Engineer: The target is beta-ketoacyl-acyl-carrier-protein synthase I from Mycobacteriales, with this sequence: MRAVLATYADAPVWADAPDPVAGPGLVTVSMRAVPLHNLARGIAEGRHYAAPAAPGFVIGVDGVGVTEDGRRVYVSAPGTAAPTIVVPSAALVDVPDALDDLQAAAAVNAVMSSWMAMTVRTRVHPGQTVLVLGATGGSGRPAVAVARHFGARVIAAGRNTDVLETVGADATVDLSAPEAEIAEALRREKIDVVIDYLWGRPAELTLAALEKRGPSEFVQIGTMAGAEITLPGALLRSTDIRLLGSGFGSFTADEVAAARPAILDAVVELGIAMDVTAVPAESVADVWRADTAGTRVVLTL

The starting design is a 74-residue minibinder: GRREYVEALKAEIRELVRRAYERGGVDEREADYLASDATSQLQRAYDAGASEAELLDRFYQLLMYLYYYGSDGN

Here is the predicted structure of the unmutated complex.
């Protein structure tokens, strides 16, 4: 069969690959949609440690397909960018009828970080106020919807003010404003939980705004605004602030596996819509380096 | 049999983690922990009587977790 193969030297190519081999305990899946998020791209380019030593393997680490008995499934397995794959049943999660293939394929990876932050690292309770730092990015936008799913009032903070007004938050903070204005805006309300994709100066301003304002949790996820901060120790001693990291080193394999079906159900309930650029898998080389303006590229099969 | 099967799965985990260490994705202490933790989970499933299919299920969960361990989550 033809599949999308890694080259390492160039973009992946649509080329001949061995047919999958059926076996006991394995499920055959006809693939429909395969997302090209950072993990998938890193493996496909040989940059990720899980990448095989030699190219020529089928790329993709997740996606949506249909089993022989007609079940629409989300797949988490290596080698998904092929018309037919063979995987154990634990690699499969049912896709809700209401959720289409492209949305299911694009959403799980994009929602994972905020889902795990708000369900494993901390708990967001109804009536709490959640601040999302970096709310206009690919993971930050879903994080606003996830926080609202848990009943929070949501403050969205970012630099792109046009996009900020579209993310569905209860209030916004313009991070391109002068720092005195940012600081005043952050102190306008008691913030119970911070979901942070930025770190850097925005995190410093936020932590300062939490001082002496009661208990809060700051969940650090990304570093888009800088890898390091200066944090006075007295700030932490004067305020009941819990500063937590959230990333795959913070979760167990069981917790990650349980999150996938929960995310798919939440995407339906909330109506989360991913911005997707759908491309036929045979055209992968044409789009590998393309600027898709923040949309998630999804290969179709 | 079952014993040879679980040992092969454990060997695959060790090889993945060894490659992560060699490529600088984790340091030596992290590599030792990840390999020990994942292979122990497989060993415990084997000791509890897991079938080859059940061992393969657990292996895929561990494999995909390890794929994401060194990523940004995006």
């Amino acid at each position: 069969m033809r599949a999308v193969l890694a080259t390492y030297a160039d973009a992946p190519v649509w080329a001949d690959a061995p047919d999958p081999v059926a076996g006991p305990g394995l499920v055959t899946v006809s693939m429909r949609a395969v997302p090209l998020h950072n993990l998938a791209r890193g493996i496909a380019e040989g940059r990720h440690y899980a990448a095989p030593a030699a190219p020529g393997f089928v790329i993709g680490v997740d996606g949506v397909g249909v089993t022989e008995d007609g079940r629409r499934v989300y797949v988490s397995a290596p080698g998904t960018a092929a018309p037919t794959i063979v995987v154990p049943s634990a690699a499969l999660v049912d896709v809700p009828d209401a959720l289409d293939d492209l949305q299911a394929a694009a959403a799980v990876n994009a929602v994972m970080s905020s889902w795990m932050a708000m369900t494993v690292r901390t708990r967001v309770h109804p009536g709490q106020t959640v601040l999302v730092l970096g709310a206009t990015g690919g993971s930050g936008r879903p994080a606003v919807a996830v926080a609202r799913h848990f009943g929070a009032r949501v403050i969205a903070a970012g630099r792109n003010t046009d996009v900020l007004e579209t993310v569905g938050a209860d209030a916004t903070v313009d991070l391109s404003a002068p720092e005195a204005e940012i600081a005043e805006a952050l102190r306008r309300e008691k913030i119970d939980v911070v979901i942070d994709y930025l770190w850097g100066r925005p995190a410093e301003l936020t932590l300062a705004a939490l001082e002496k304002r009661g208990p809060s949790e700051f969940v650090q996820i990304g570093t888009m605004a800088g890898a390091e901060i200066t944090l006075p120790g007295a700030l932490l001693r004067s305020t009941d602030i819990r500063l937590l990291g959230s990333g795959f080193g913070s979760f167990t394999a069981d917790e990650v596996a349980a999150a996938r079906p929960a995310i798919l159900d939440a995407v339906v309930e909330l109506g989360i819509a991913m911005d997707v650029t759908a491309v036929p898998a045979e055209s992968v080389a044409d789009v590998w380096r393309a600027d898709t303006a923040g949309t998630r590229v999804v290969l179709t099969l | 049999g079952r014993r040879e099967y679980v040992e092969a799965l454990k060997a695959e985990i060790r090889e993945l983690v060894r490659r992560a260490y060699e490529r600088g994705g984790v340091d030596e202490r992290e590599a030792d922990y990840l390999a020990s933790d994942a292979t122990s989970q497989l060993q415990r499933a084997y000791d509890a009587g897991a079938s080859e299919a059940e061992l393969l299920d657990r292996f895929y969960q561990l494999l995909m977790y390890l794929y994401y361990y060194g990523s940004d989550g995006n």

How does it sit on the target?

Analyst: Every structure and outcome here is a computed prediction about the interface, and nothing is measured. The binder's third helix supplies most of the contacts. Its Y60, L63 and M64 lie around target A77 and P78, its Y65 rests along the stretch from target F248 to V256, and its R58 forms a salt bridge with target D254. From the first helix, L16, R19, A20 and R23 meet the target loop spanning H48 to A51.

Engineer: Take the start as the incumbent, the design to beat. What does L63V+Y67H do? Binder L63 rests on target P78, while Y67 sits among target I43, A50, V61 and P78.

Analyst: Predicted binding is much weaker. H67 keeps target I43, A50 and a backbone hydrogen bond to H48 but loses V61 and P78, and V63 only grazes P78. The smaller side chains probably leave this nonpolar patch underfilled, though their effects cannot be separated.

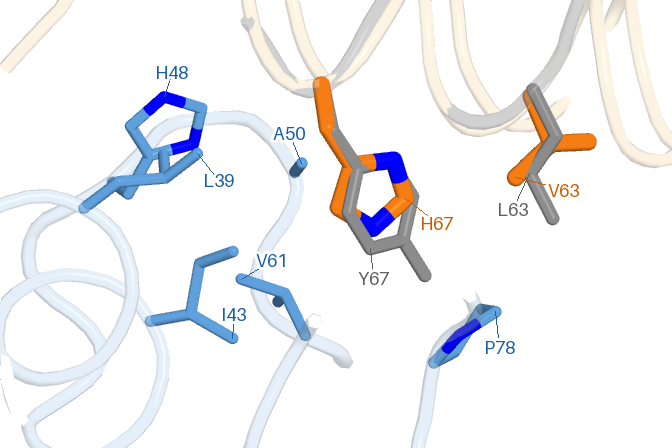
L63V+Y67H is shown with old side chains in gray, new ones in orange, and target residues including I43, V61 and P78 in blue. The close-ups each come from a single predicted structure, whose polar contacts are dashed; the text goes by what most predictions agree on, which may be fewer bonds.

Engineer: And L62Y+L66I? Binder L62 just brushes target A253, and the backbone of L66 hydrogen-bonds to target Y49.

Analyst: This variant scores below the incumbent. Y62 settles against target A253, I66 keeps the backbone bond, and binder Q61 gains a hydrogen bond to target D254. Those contacts don't explain the loss.

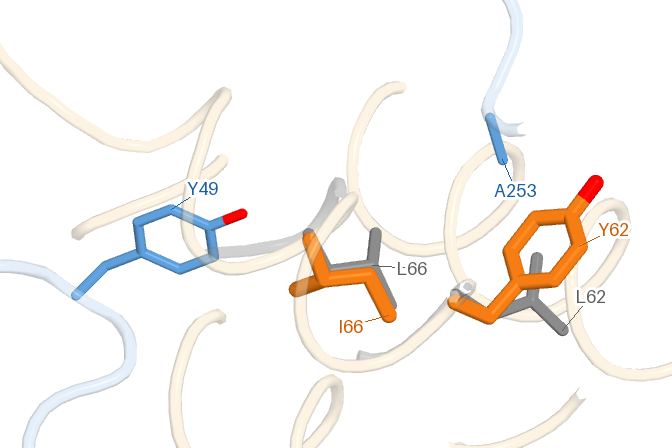
L62Y+L66I appears beside target Y49 and A253.

Engineer: Binder Y69 lies against target G249. What happens with Y69W?

Analyst: Computed binding is essentially unchanged, so the incumbent stays. W69 covers target F248 as well as G249 and makes a backbone hydrogen bond to Y49. There seems to be room for a larger ring, but no reward for it.

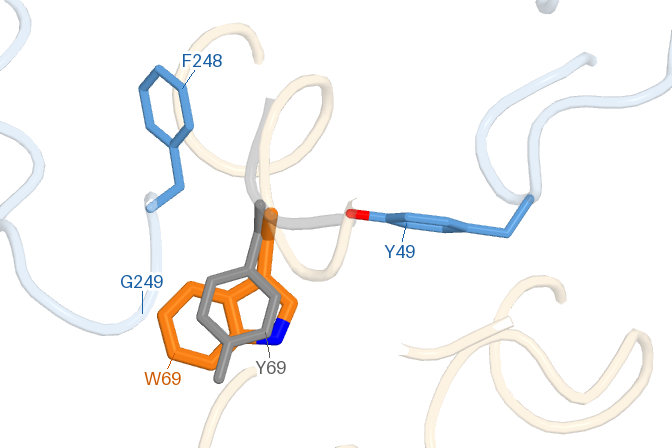
Y69W is shown with target Y49, F248 and G249.

Engineer: What about M64W? The binder's methionine touches target V61, S76 and A77.

Analyst: Predicted affinity decreases. Tryptophan keeps target S76 but exchanges V61 and A77 for M112, V256 and R260. The rigid ring may be unable to fit where the flexible methionine lies.

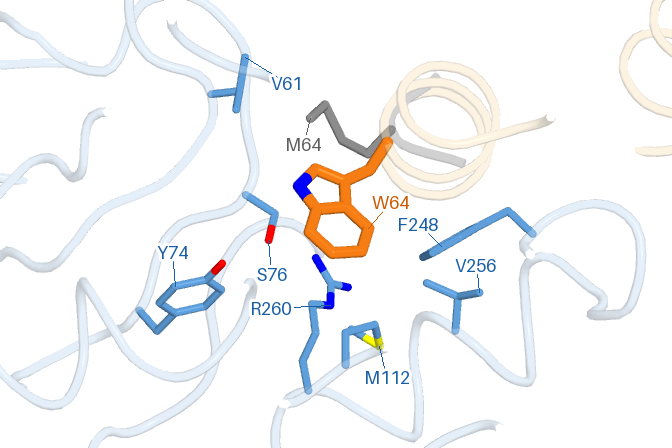
M64W appears among target residues including V61, S76, M112, V256 and R260.

Engineer: Binder R19 hydrogen-bonds to the backbone of target A50 and A51. How does R19E fare?

Analyst: It is predicted to bind more weakly. E19 loses those bonds and only skims target A53. Binder R23 also stops leaning on target Y49, while binder V26 picks up that contact. Glutamate cannot donate hydrogen bonds to backbone carbonyls, and its negative charge may suit this loop poorly.

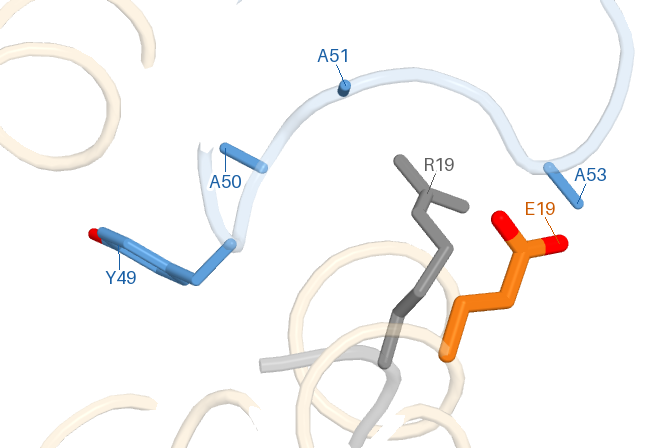
R19E is shown near target Y49, A50, A51 and A53.

Engineer: Consider L16V+R23P. Binder L16 touches target A50, and R23 lies against target Y49 while bonding to the backbone of H48, Y49 and A51.

Analyst: Computed binding goes down. V16 still reaches target A50, but P23 makes no lasting contact. Proline removes the arginine's bonds and can distort a helix, so it is the likelier cause, although the pair doesn't isolate it.

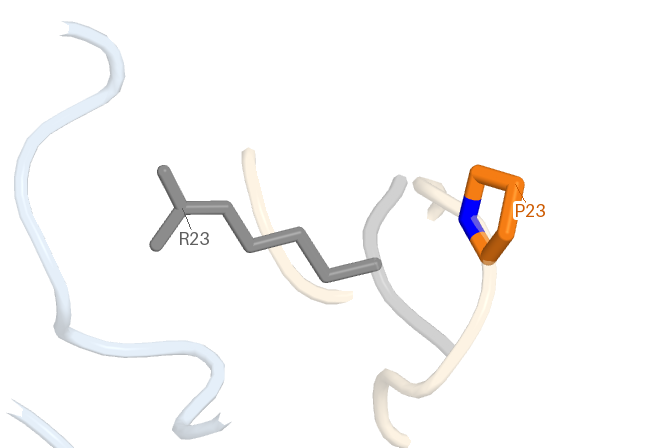
R23P is shown with the old binder laid onto the new pose.

Engineer: Back at binder Y69, next to target G249, what does Y69N do?

Analyst: Predicted binding is weaker. N69 contacts target F248 in place of G249. Since tryptophan is tolerated, this position probably prefers a broad aromatic surface to a small polar amide.

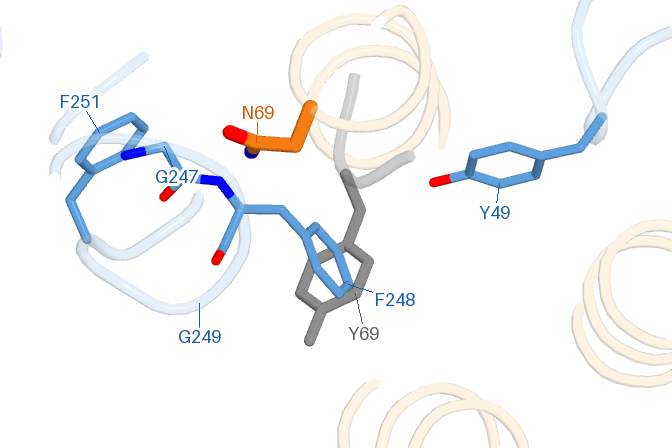
Y69N appears with target Y49, G247, F248, G249 and F251.

Engineer: And M64R+Y65M? Binder M64 meets target V61, S76 and A77. Y65 hydrogen-bonds to the backbone of target F248 and F251, and nestles against both, plus T252, A253 and V256.

Analyst: Predicted affinity decreases sharply. The binder's placement becomes too uncertain to read new contacts. Putting a charge on a largely nonpolar patch could be costly, as could losing the tyrosine's ring and hydroxyl, but neither can be singled out.

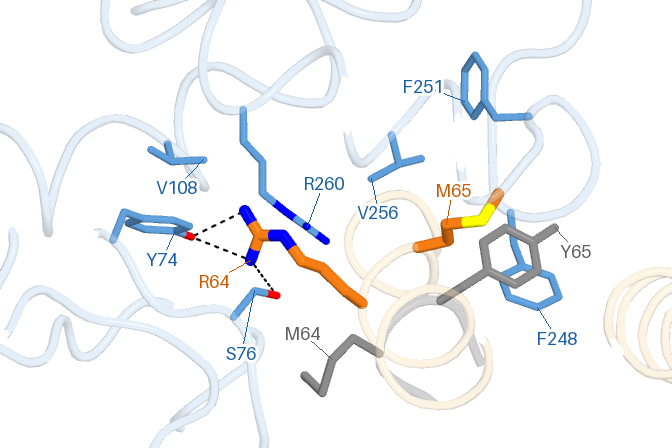
M64R+Y65M is shown with target residues including S76, F248, F251 and V256.

Engineer: What of Y67N+N74H? Binder Y67 occupies the patch formed by target I43, A50, V61 and P78, while the terminal N74 lightly brushes target N38, S113 and S139.

Analyst: It scores far below the incumbent, and again the binder cannot be placed reliably. Losing the well-surrounded ring at 67 seems a likelier cause than altering the tail, but that is an inference.

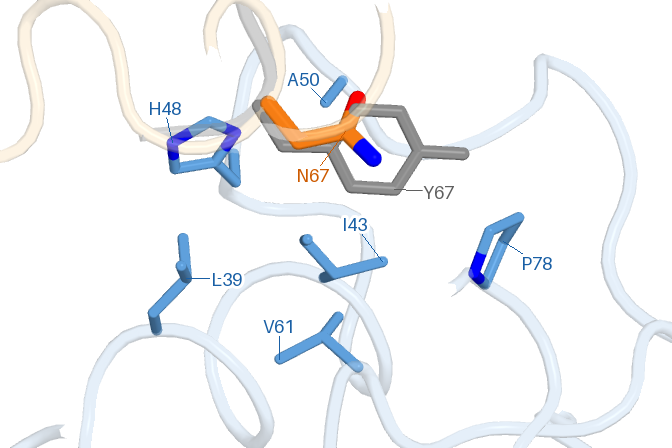
Y67N appears among target L39, I43, H48, A50, V61 and P78.

Engineer: How about A20M+D72E? Binder A20 touches target Y49, and D72, in a loop, has no consistent partner on the target.

Analyst: Predicted binding is stronger, and this variant becomes the incumbent with both substitutions. M20 lies against target Y49, E72 remains unengaged, and binder R23 loses its bond to the Y49 backbone. Methionine plausibly covers the ring better than alanine, though no variant tests it alone.

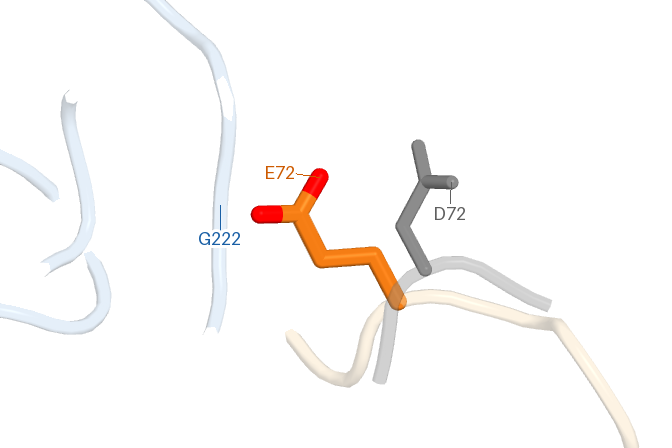
D72E is shown with target G222.

Engineer: On that background, what does Y67R do? Binder Y67 still sits among target I43, A50, V61 and P78, with backbone bonds to H48 and Y49.

Analyst: Computed binding goes down steeply. R67 retains target A50, P78 and the Y49 bond but loses I43, V61 and the H48 bond. Binder Y65 also loses its packing against target F248. A slender, charged side chain appears to be a poor replacement for the ring in this hydrophobic spot, consistent with the variants carrying polar histidine or asparagine.

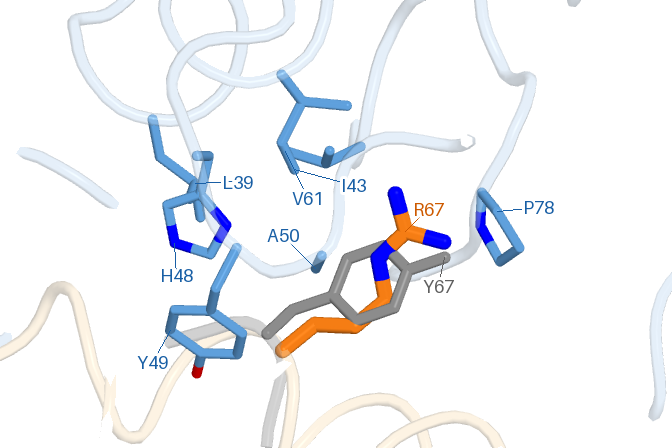
Y67R appears with target residues including I43, Y49, A50, V61 and P78.

Engineer: And R19M? In this incumbent, binder R19 only grazes target Y49, A50 and A51.

Analyst: Predicted affinity holds about level, and the arginine stays. M19 brushes target Y49 and A50, while binder R23 regains its bond to the Y49 backbone. With R19 so loosely engaged, there may be little to lose. Glutamate's penalty could therefore reflect its charge, although the backgrounds differ.

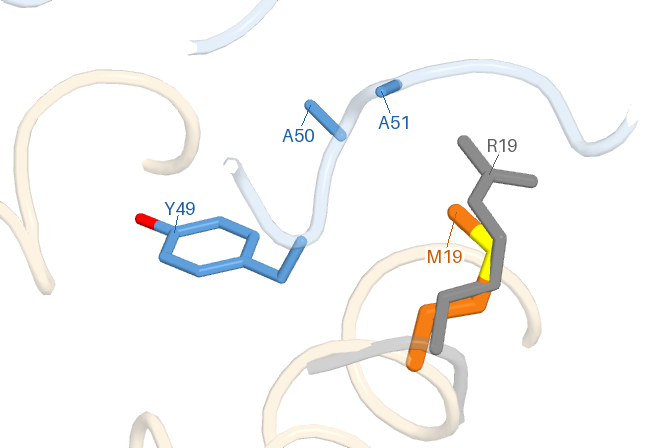
R19M is shown beside target Y49, A50 and A51.

Engineer: Binder Q61 rests against target A257. What happens with Q61I?

Analyst: The variant is predicted to bind more tightly and takes over as incumbent. I61 contacts target A90 and A253, whose methyl groups probably suit a hydrophobic side chain better than an amide. Elsewhere, binder R19 recovers its bonds to the backbone of target A50 and A51, and binder Y60 slips off target P78, so the effect may not be purely local.

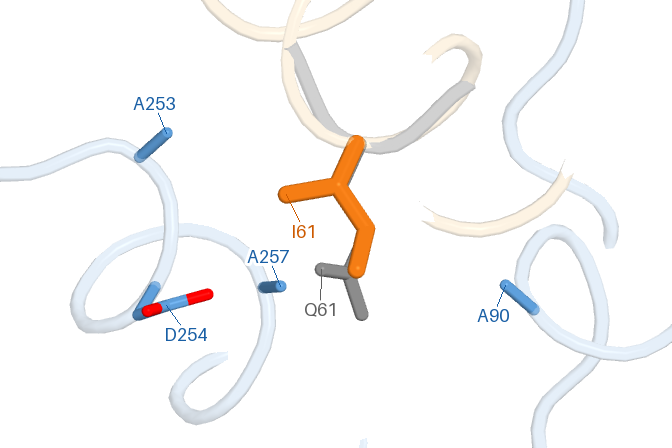
Q61I appears with target A90, A253, D254 and A257.

Engineer: What about G25V? That glycine, in a binder loop, hardly reaches target Y49.

Analyst: Computed binding goes up, and the substitution is carried forward. V25 now presses against target Y49, as does binder L16, and binder M64 gains target P78. The hydrogen bonds shift too: R23 trades the backbone of target H48 and A51 for that of R47, and R19 loses its bond to target A50. Fuller nonpolar cover around Y49 is the likely benefit.

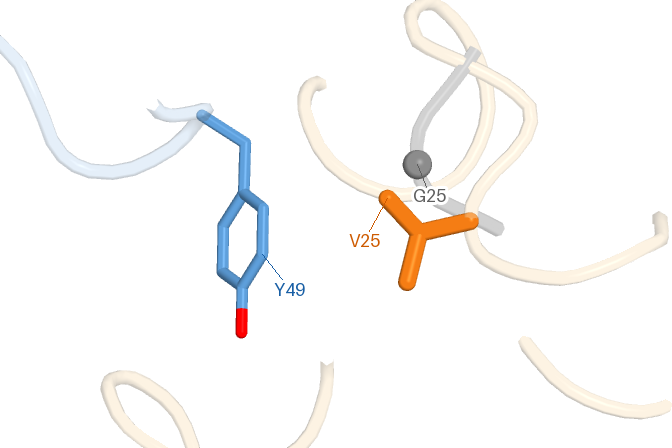
G25V is shown next to target Y49.

Engineer: And M64V+L66M? Binder M64 now touches target S76, A77 and P78, and L66 has its backbone bond to target Y49.

Analyst: This scores below the incumbent. M66 preserves the bond, but V64 reaches only target S76. Valine is probably too short to span the patch, though a contribution from L66M cannot be excluded.

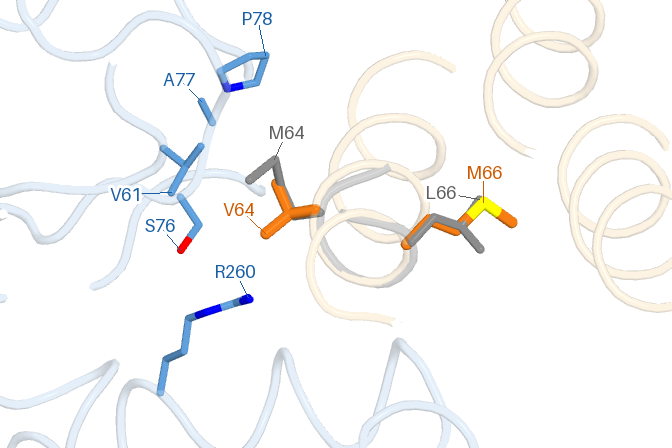
M64V+L66M appears with target V61, S76, A77, P78 and R260.

Engineer: Which design comes out best overall?

Analyst: The one carrying A20M+G25V+Q61I+D72E. Its predicted binding is much stronger than the start's, and its interface is modelled with confidence. Its sequence is: GRREYVEALKAEIRELVRRMYERGVVDEREADYLASDATSQLQRAYDAGASEAELLDRFYILLMYLYYYGSEGN

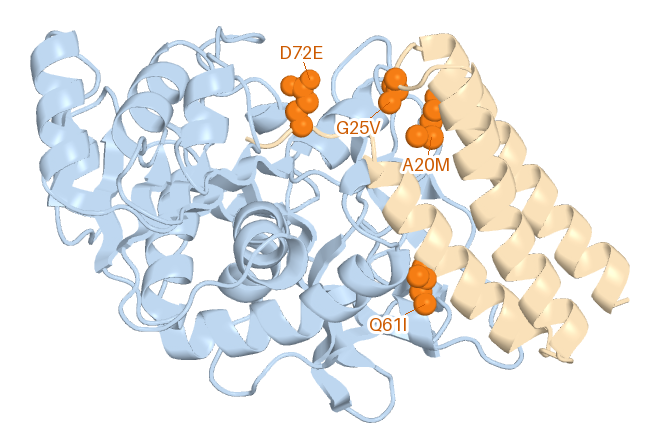
The whole final complex shows the target in pale blue and the binder in pale orange, with side chains that differ from the start as orange spheres.

Engineer: So what does this target want from a binder?

Analyst: The predictions favor a helix rich in aromatic and nonpolar side chains. The clearest case is binder Y67, set against target I43, A50, V61 and P78. Binder Y65 offers both a ring and hydrogen bonds near target F248 and F251, though it is only altered as part of a pair. Position 64 does best with flexible methionine, 61 with isoleucine between target A90 and A253, and 69 with tyrosine or tryptophan.

They also favor surrounding target Y49 with nonpolar side chains, here binder L16, M20 and V25, while R19 and R23 bond to the neighboring target backbone. On the binder, they argue against polar or charged replacements for the ring at 67, a small amide at 69, glutamate at 19 and tryptophan at 64. With less certainty, because the substitutions come in pairs, they also discourage proline at 23 and valine or arginine at 64.